# A nanobody against a bacterial molybdenum cofactor biosynthesis protein

The nanobody covers a surface where helices, strands and loops of the target meet, mixing hydrophobic patches with polar and acidic groups. The target is a bacterial molybdenum cofactor biosynthesis protein, or possibly one domain of it.

Target sequence: MNTLEIEWRHLEKDGSTCIRCTDTGQALNEVVAKLAEECRPHGWEIKYKETKLTEEDITESNMILFNGVPIESVIPEAKASESHCESCCEITGEPTTSCRTLEIKDQLYEGIPASIVREAICELAQCCK

Starting nanobody: QVQLVESGGGLVQTGDSLRLSCAASGRTFSIYSMGWFRQAPGKERELVAAINLDGSTTYYADFAKGRFTISRDNAKNMLYLRMSSLKPEDTAVYYCAAAIGGGIPLDPSRYHYWGQGTQVTVSS

Every structure and every effect on binding here is a computed judgment of a modelled interface, not a measurement. Numbering runs sequentially along each chain, without an antibody scheme. Each trial makes one swap in the template, the best design so far, and is compared with it.

## Trial 1: glycine 101 to valine

Binder Gly101, in CDR3, just grazes target Asn67 and Val69. Predicted binding with valine worsens sharply. No reliable pose emerges, perhaps because the loop needs glycine's flexibility or has no room for a side chain.

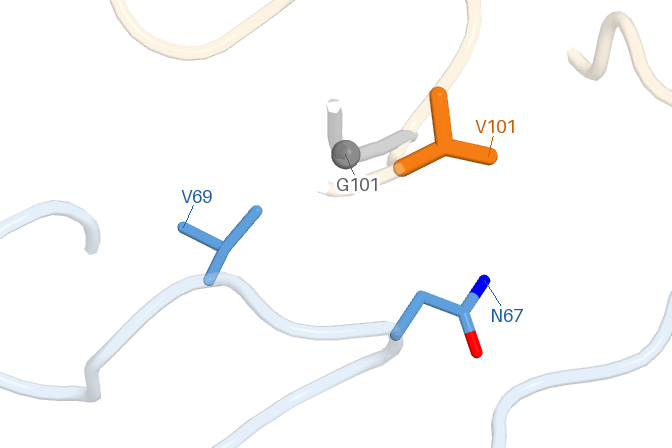
Glycine 101 to valine near Asn67 and Val69, with the old side chain gray, the new one orange and target residues blue. These views use one predicted model apiece and draw its polar contacts as dashes; a bond that most other predictions lack is treated as absent in the text.

## Trial 2: isoleucine 31 to leucine

Binder Ile31, in CDR1, rests against target Val69. Put simply, leucine is predicted to make the nanobody stick more tightly, and this design becomes the template.

Leu31 reaches target Ser73 and Val74 as well as Val69, probably because it branches farther from the backbone. Binder Arg27 gains a hydrogen bond to the Val74 backbone but loses packing against Glu123. Binder Gln1 picks up Ala125 and drops one hydrogen bond to Glu123.

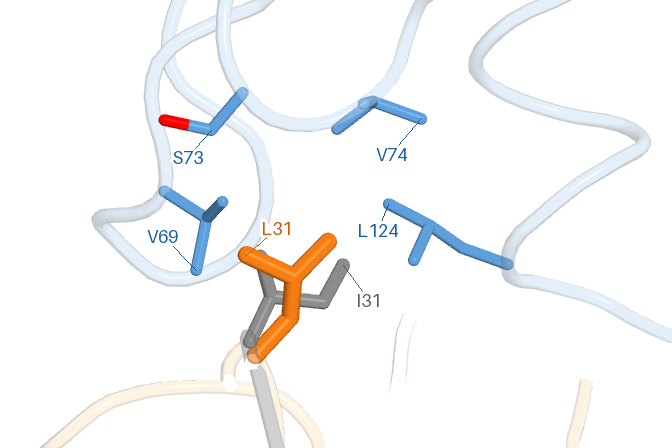
Isoleucine 31 to leucine, with target Val69, Ser73, Val74 and Leu124.

## Trial 3: tyrosine 111 to alanine

Binder Tyr111, in CDR3, only brushes target Asn2. The computed effect of alanine on binding is strongly negative, with no dependable pose. So faint a contact hardly explains this, and the ring may instead support the loop's shape.

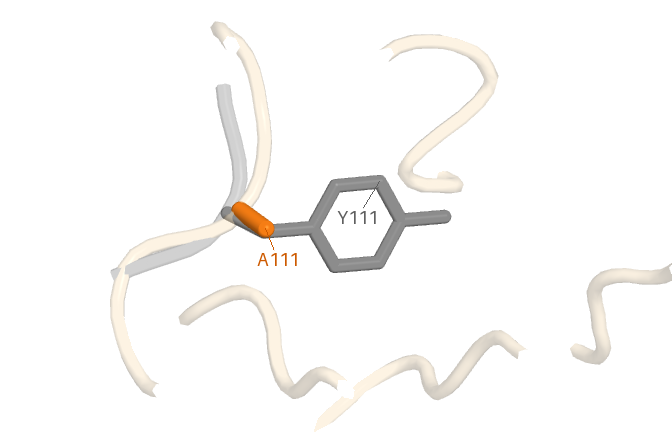
Tyrosine 111 to alanine, laid onto the earlier pose, with no target residue close enough to draw.

## Trial 4: leucine 31 to valine

Binder Leu31 lies across target Val69, Ser73 and Val74. With valine, the nanobody is expected to bind more loosely, so leucine stays.

Val31 keeps Val69 and Ser73 but falls short of Val74. Binder Arg27 also loses its hydrogen bond to the Val74 backbone, while binder Thr28 gains one to Glu123. The reduced hold on Val74 is a plausible cause.

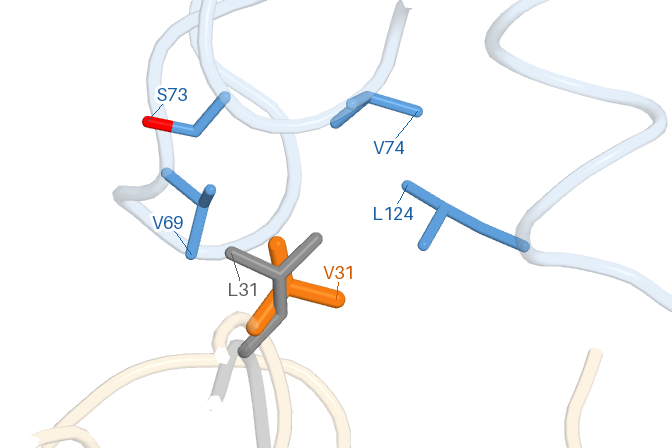
Leucine 31 to valine, with target Val69, Ser73, Val74 and Leu124.

## Trial 5: glycine 101 to asparagine

Binder Gly101 sits lightly against target Asn67 and Val69. With asparagine, predicted affinity falls steeply, and the complex has no trustworthy pose. A polar side chain fares like the hydrophobic valine, which suggests a problem of space or backbone geometry.

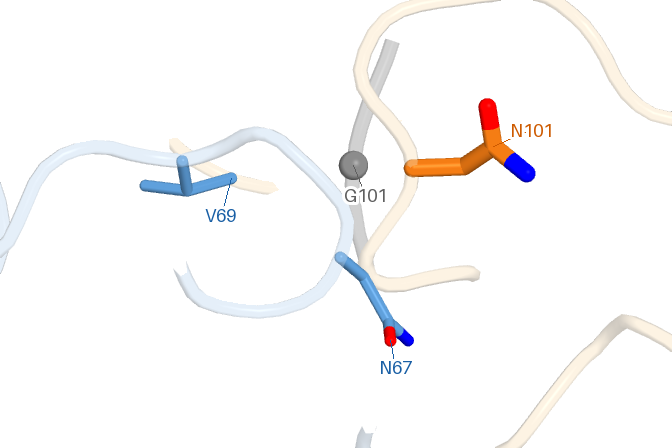
Glycine 101 to asparagine, with target Asn67 and Val69.

## Trial 6: isoleucine 100 to glutamine

Binder Ile100, in CDR3, nestles among target Leu4, Trp44, Asn67 and Leu124, and its backbone hydrogen-bonds to Asn67. The glutamine variant falls far below the template in predicted binding. It finds no convincing pose, probably because a polar amide is costly to bury in this largely hydrophobic pocket.

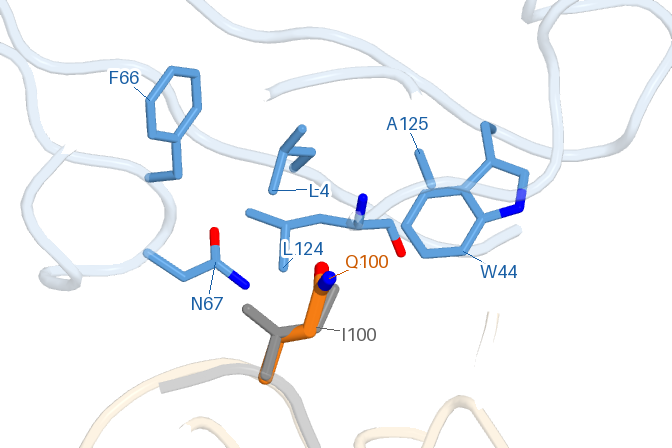
Isoleucine 100 to glutamine, laid onto the earlier pose, with target Leu4, Trp44, Phe66, Asn67, Leu124 and Ala125.

## Trial 7: threonine 28 to leucine

Binder Thr28, in CDR1, leans on target Glu123. Modelled binding with leucine improves, and the swap joins Leu31 in the template. Leu28 keeps Glu123 and adds Val74. A longer nonpolar side chain likely suits the gap between the valine and the glutamate's carbon stem.

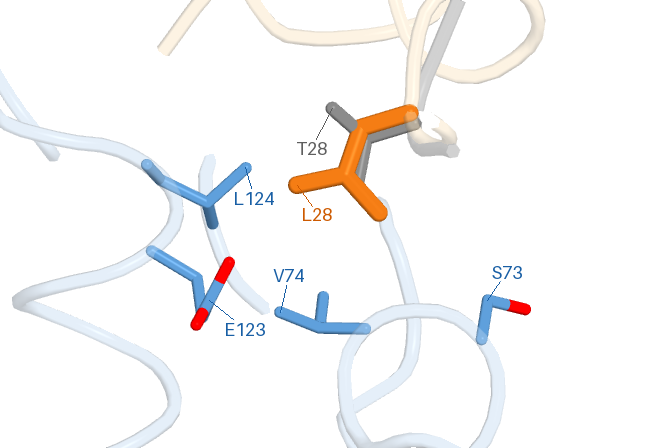
Threonine 28 to leucine, with target Ser73, Val74, Glu123 and Leu124.

## Trial 8: isoleucine 100 to valine

Binder Ile100 fills the pocket formed by target Leu4, Trp44, Asn67 and Leu124. In short, valine is predicted to make the nanobody stick less tightly.

Val100 keeps the backbone hydrogen bond to Asn67, but its packing shrinks to Leu124 alone. Together with the glutamine result, this suggests that the pocket needs both hydrophobicity and reach, down to a single methyl group.

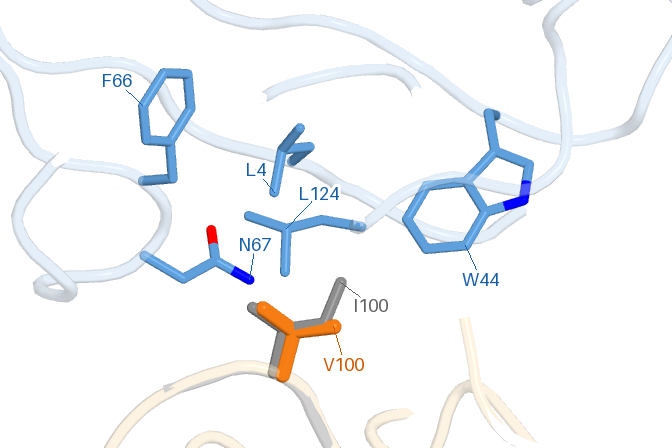
Isoleucine 100 to valine, with target Leu4, Trp44, Phe66, Asn67 and Leu124.

## Trial 9: leucine 31 to valine, alongside Leu28

Binder Leu31 still meets target Val69, Ser73 and Val74. The predicted effect of valine on binding is about neutral here, and the template stands. Val31 touches only Val69. Binder Leu28 now covers Val74, which may make the shorter side chain easier to tolerate than in trial 4.

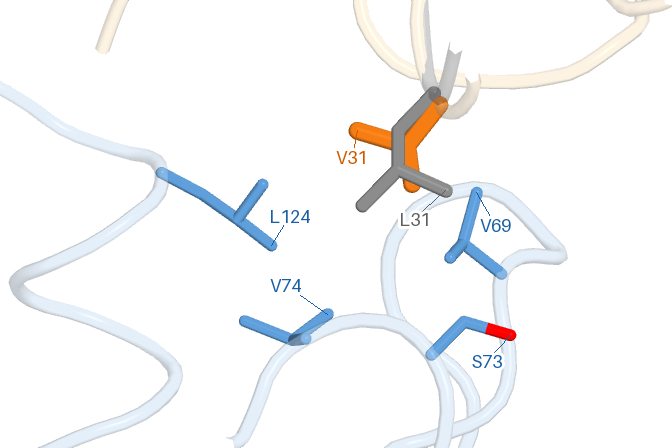
Leucine 31 to valine, with target Val69, Ser73, Val74 and Leu124.

## Trial 10: histidine 112 to leucine

Binder His112, in CDR3, contacts target Asn2 and Trp44 and hydrogen-bonds to the Thr3 backbone. The leucine variant is expected to bind far more loosely and yields no reliable pose. Leucine offers neither a side-chain hydrogen bond nor a flat ring to set against Trp44, and either loss could matter.

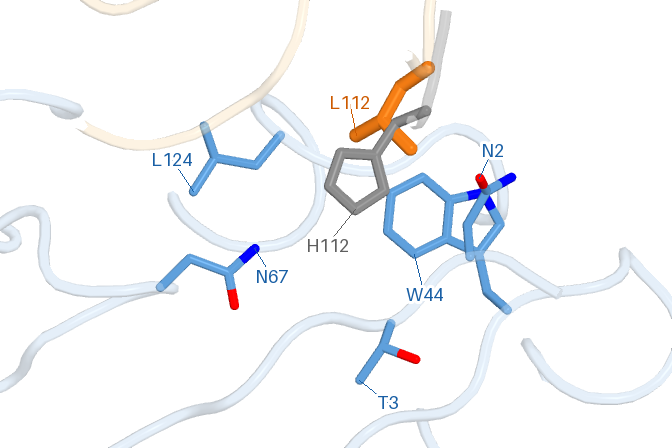
Histidine 112 to leucine, with target Asn2, Thr3, Trp44, Asn67 and Leu124.

## Trial 11: leucine 28 to tyrosine

Binder Leu28 sits against target Val74 and Glu123. With tyrosine, computed affinity drops greatly.

Tyr28 keeps both contacts and even hydrogen-bonds to the Val74 backbone. However, binder Arg27 loses its own bond to that backbone and its packing against Pro76. The bulky ring appears to displace its neighbor, so the new bond comes at the expense of existing ones.

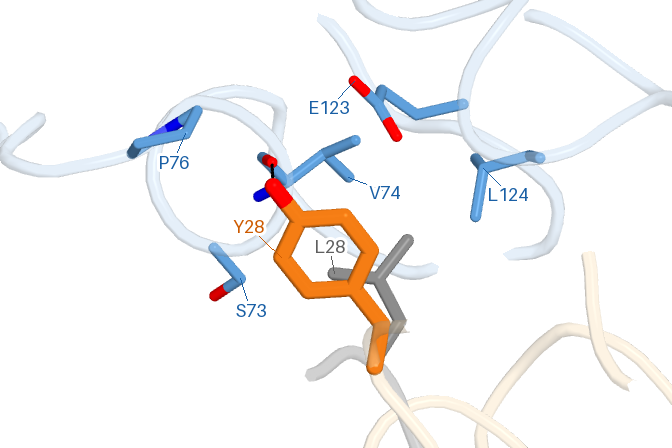
Leucine 28 to tyrosine, with target Ser73, Val74, Pro76, Glu123 and Leu124.

## Trial 12: serine 33 to asparagine

Binder Ser33, in CDR1, has no lasting contact with the target. Asparagine roughly matches the template in predicted binding and is not carried forward. Asn33 also stays clear of the target. Binder Gly102 gains a backbone-to-backbone hydrogen bond with target Asn67, without evident benefit.

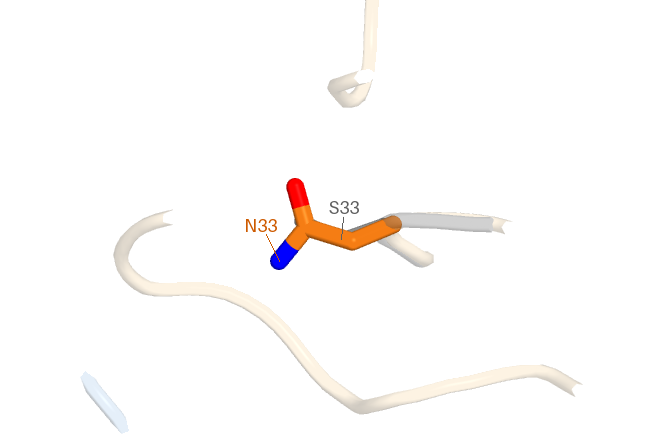
Serine 33 to asparagine, with no target residue close enough to draw.

## Trial 13: threonine 57 to glutamate

Binder Thr57, in CDR2, makes no consistent contact with the target. Predicted binding with glutamate improves, and the swap enters the template beside Leu28 and Leu31. Glu57 has no stable target contact either, so the contacts leave this gain unexplained.

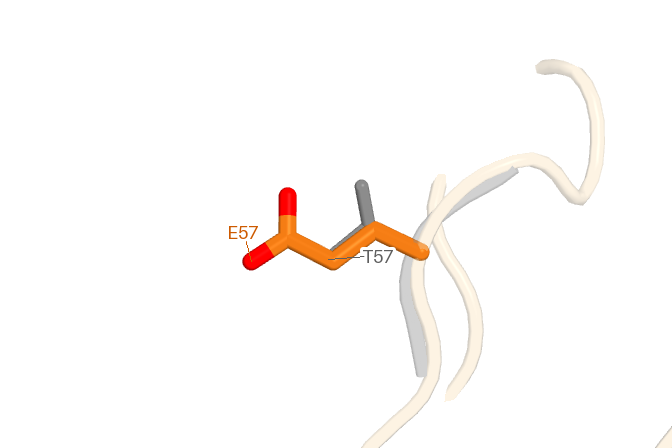
Threonine 57 to glutamate, with no target residue close enough to draw.

## Trial 14: tyrosine 32 to arginine

Binder Tyr32, in CDR1, skims target Glu123 and Leu124. Put plainly, arginine is predicted to make the nanobody stick much less tightly. No credible pose forms, despite the nearby acid. The ring may brace the binder's loops, or a charge may sit poorly beside Leu124.

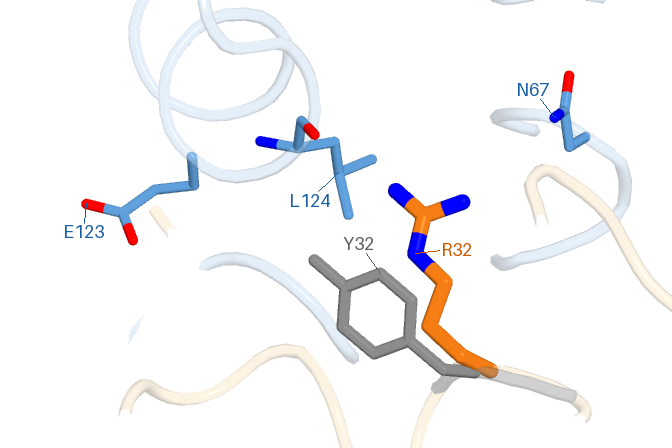
Tyrosine 32 to arginine, laid onto the earlier pose, with target Asn67, Glu123 and Leu124.

## Trial 15: leucine 31 to valine, alongside Leu28 and Glu57

Binder Leu31 spans target Val69, Ser73 and Val74. The modelled effect of valine on binding is roughly neutral, and leucine remains. Val31 retains Val69 and Ser73 but misses Val74, again consistent with Leu28 making that contact dispensable.

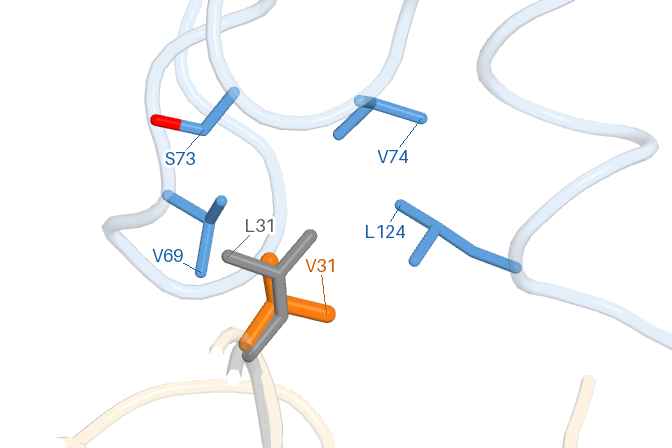
Leucine 31 to valine, with target Val69, Ser73, Val74 and Leu124.

## Trial 16: arginine 27 to glutamine

Binder Arg27, in CDR1, forms a salt bridge with target Glu123, hydrogen-bonds to the Val74 backbone and rests on Pro76. With glutamine, the nanobody is predicted to bind far more loosely, and no dependable pose appears. Shorter and uncharged, glutamine cannot form the salt bridge and probably cannot span these partners.

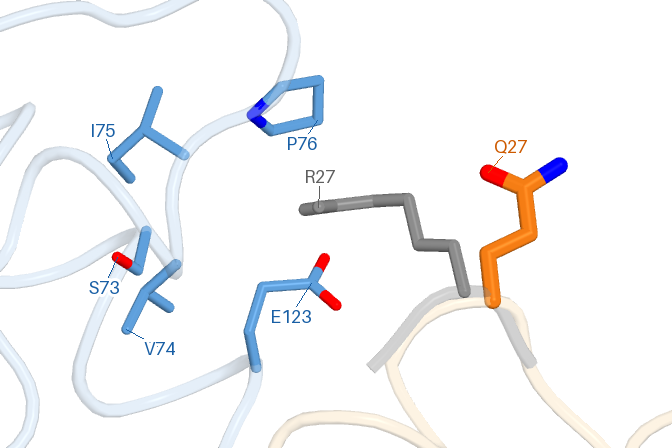
Arginine 27 to glutamine, with target Ser73, Val74, Ile75, Pro76 and Glu123.

## Trial 17: tyrosine 111 to tryptophan

Binder Tyr111 makes only glancing contact with target Asn2. With tryptophan, predicted affinity is maintained, and the template keeps tyrosine. Trp111 grazes Asn2 just as lightly. Set beside the alanine result, this suggests that aromatic bulk here serves the binder's own structure.

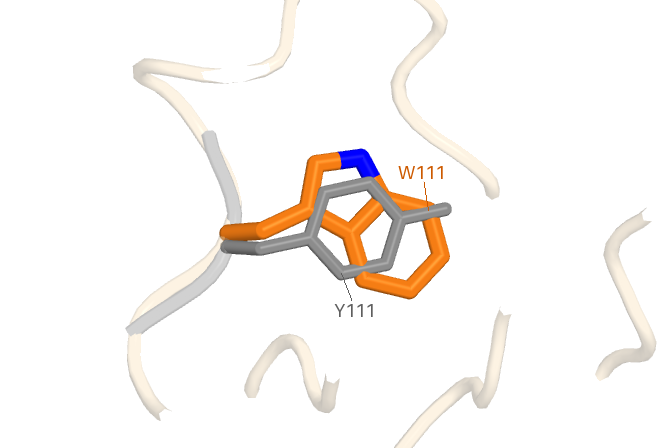
Tyrosine 111 to tryptophan, with no target residue close enough to draw.

## Trial 18: leucine 31 to isoleucine

Binder Leu31 covers target Val69, Ser73 and Val74. Restoring the starting isoleucine roughly matches the template in computed binding, so leucine stays. Ile31 touches only Val69. Leucine's advantage in trial 2 thus seems to depend on context, perhaps fading once Leu28 reaches Val74.

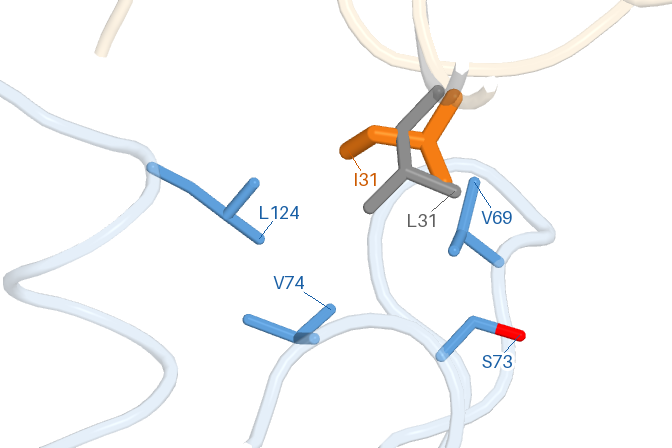
Leucine 31 to isoleucine, with target Val69, Ser73, Val74 and Leu124.

## The best design

The best design comes from trial 13 and carries three swaps: isoleucine 31 to leucine, threonine 28 to leucine and threonine 57 to glutamate. Its predicted binding is far better than that of the starting nanobody, and its interface is modelled with confidence.

Final nanobody: QVQLVESGGGLVQTGDSLRLSCAASGRLFSLYSMGWFRQAPGKERELVAAINLDGSETYYADFAKGRFTISRDNAKNMLYLRMSSLKPEDTAVYYCAAAIGGGIPLDPSRYHYWGQGTQVTVSS

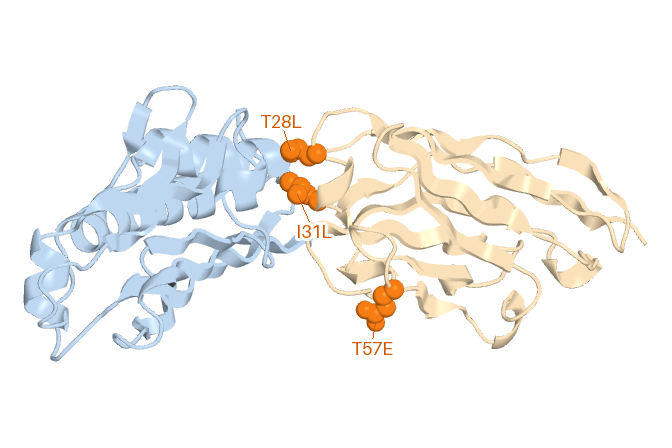
The whole final complex, with the target pale blue, the binder pale orange and the side chains that differ from the start as orange spheres.

## What this target wants from a binder

In CDR1, the predictions favor binder Arg27, long and positively charged, to link target Glu123, Val74 and Pro76. They favor medium-sized aliphatic side chains over target Val69 and Val74: leucine at binder position 28, and leucine at 31, where valine or isoleucine does about as well once Leu28 is present.

In CDR3, they favor binder Ile100 in the pocket of target Leu4, Trp44 and Leu124, and binder His112 against Trp44 and the Thr3 backbone. Binder Gln1 and Tyr113 also hydrogen-bond to the backbone near the target's C-terminus, though neither is varied here. Binder Glu57 is favored for reasons the contacts do not reveal.

The predictions argue against a shorter or polar residue at binder position 100, a bulky ring at 28, glutamine at 27 and leucine at 112. They also warn against treating light contacts as expendable: the favored binder keeps glycine at 101, tyrosine at 32 and a large aromatic side chain at 111.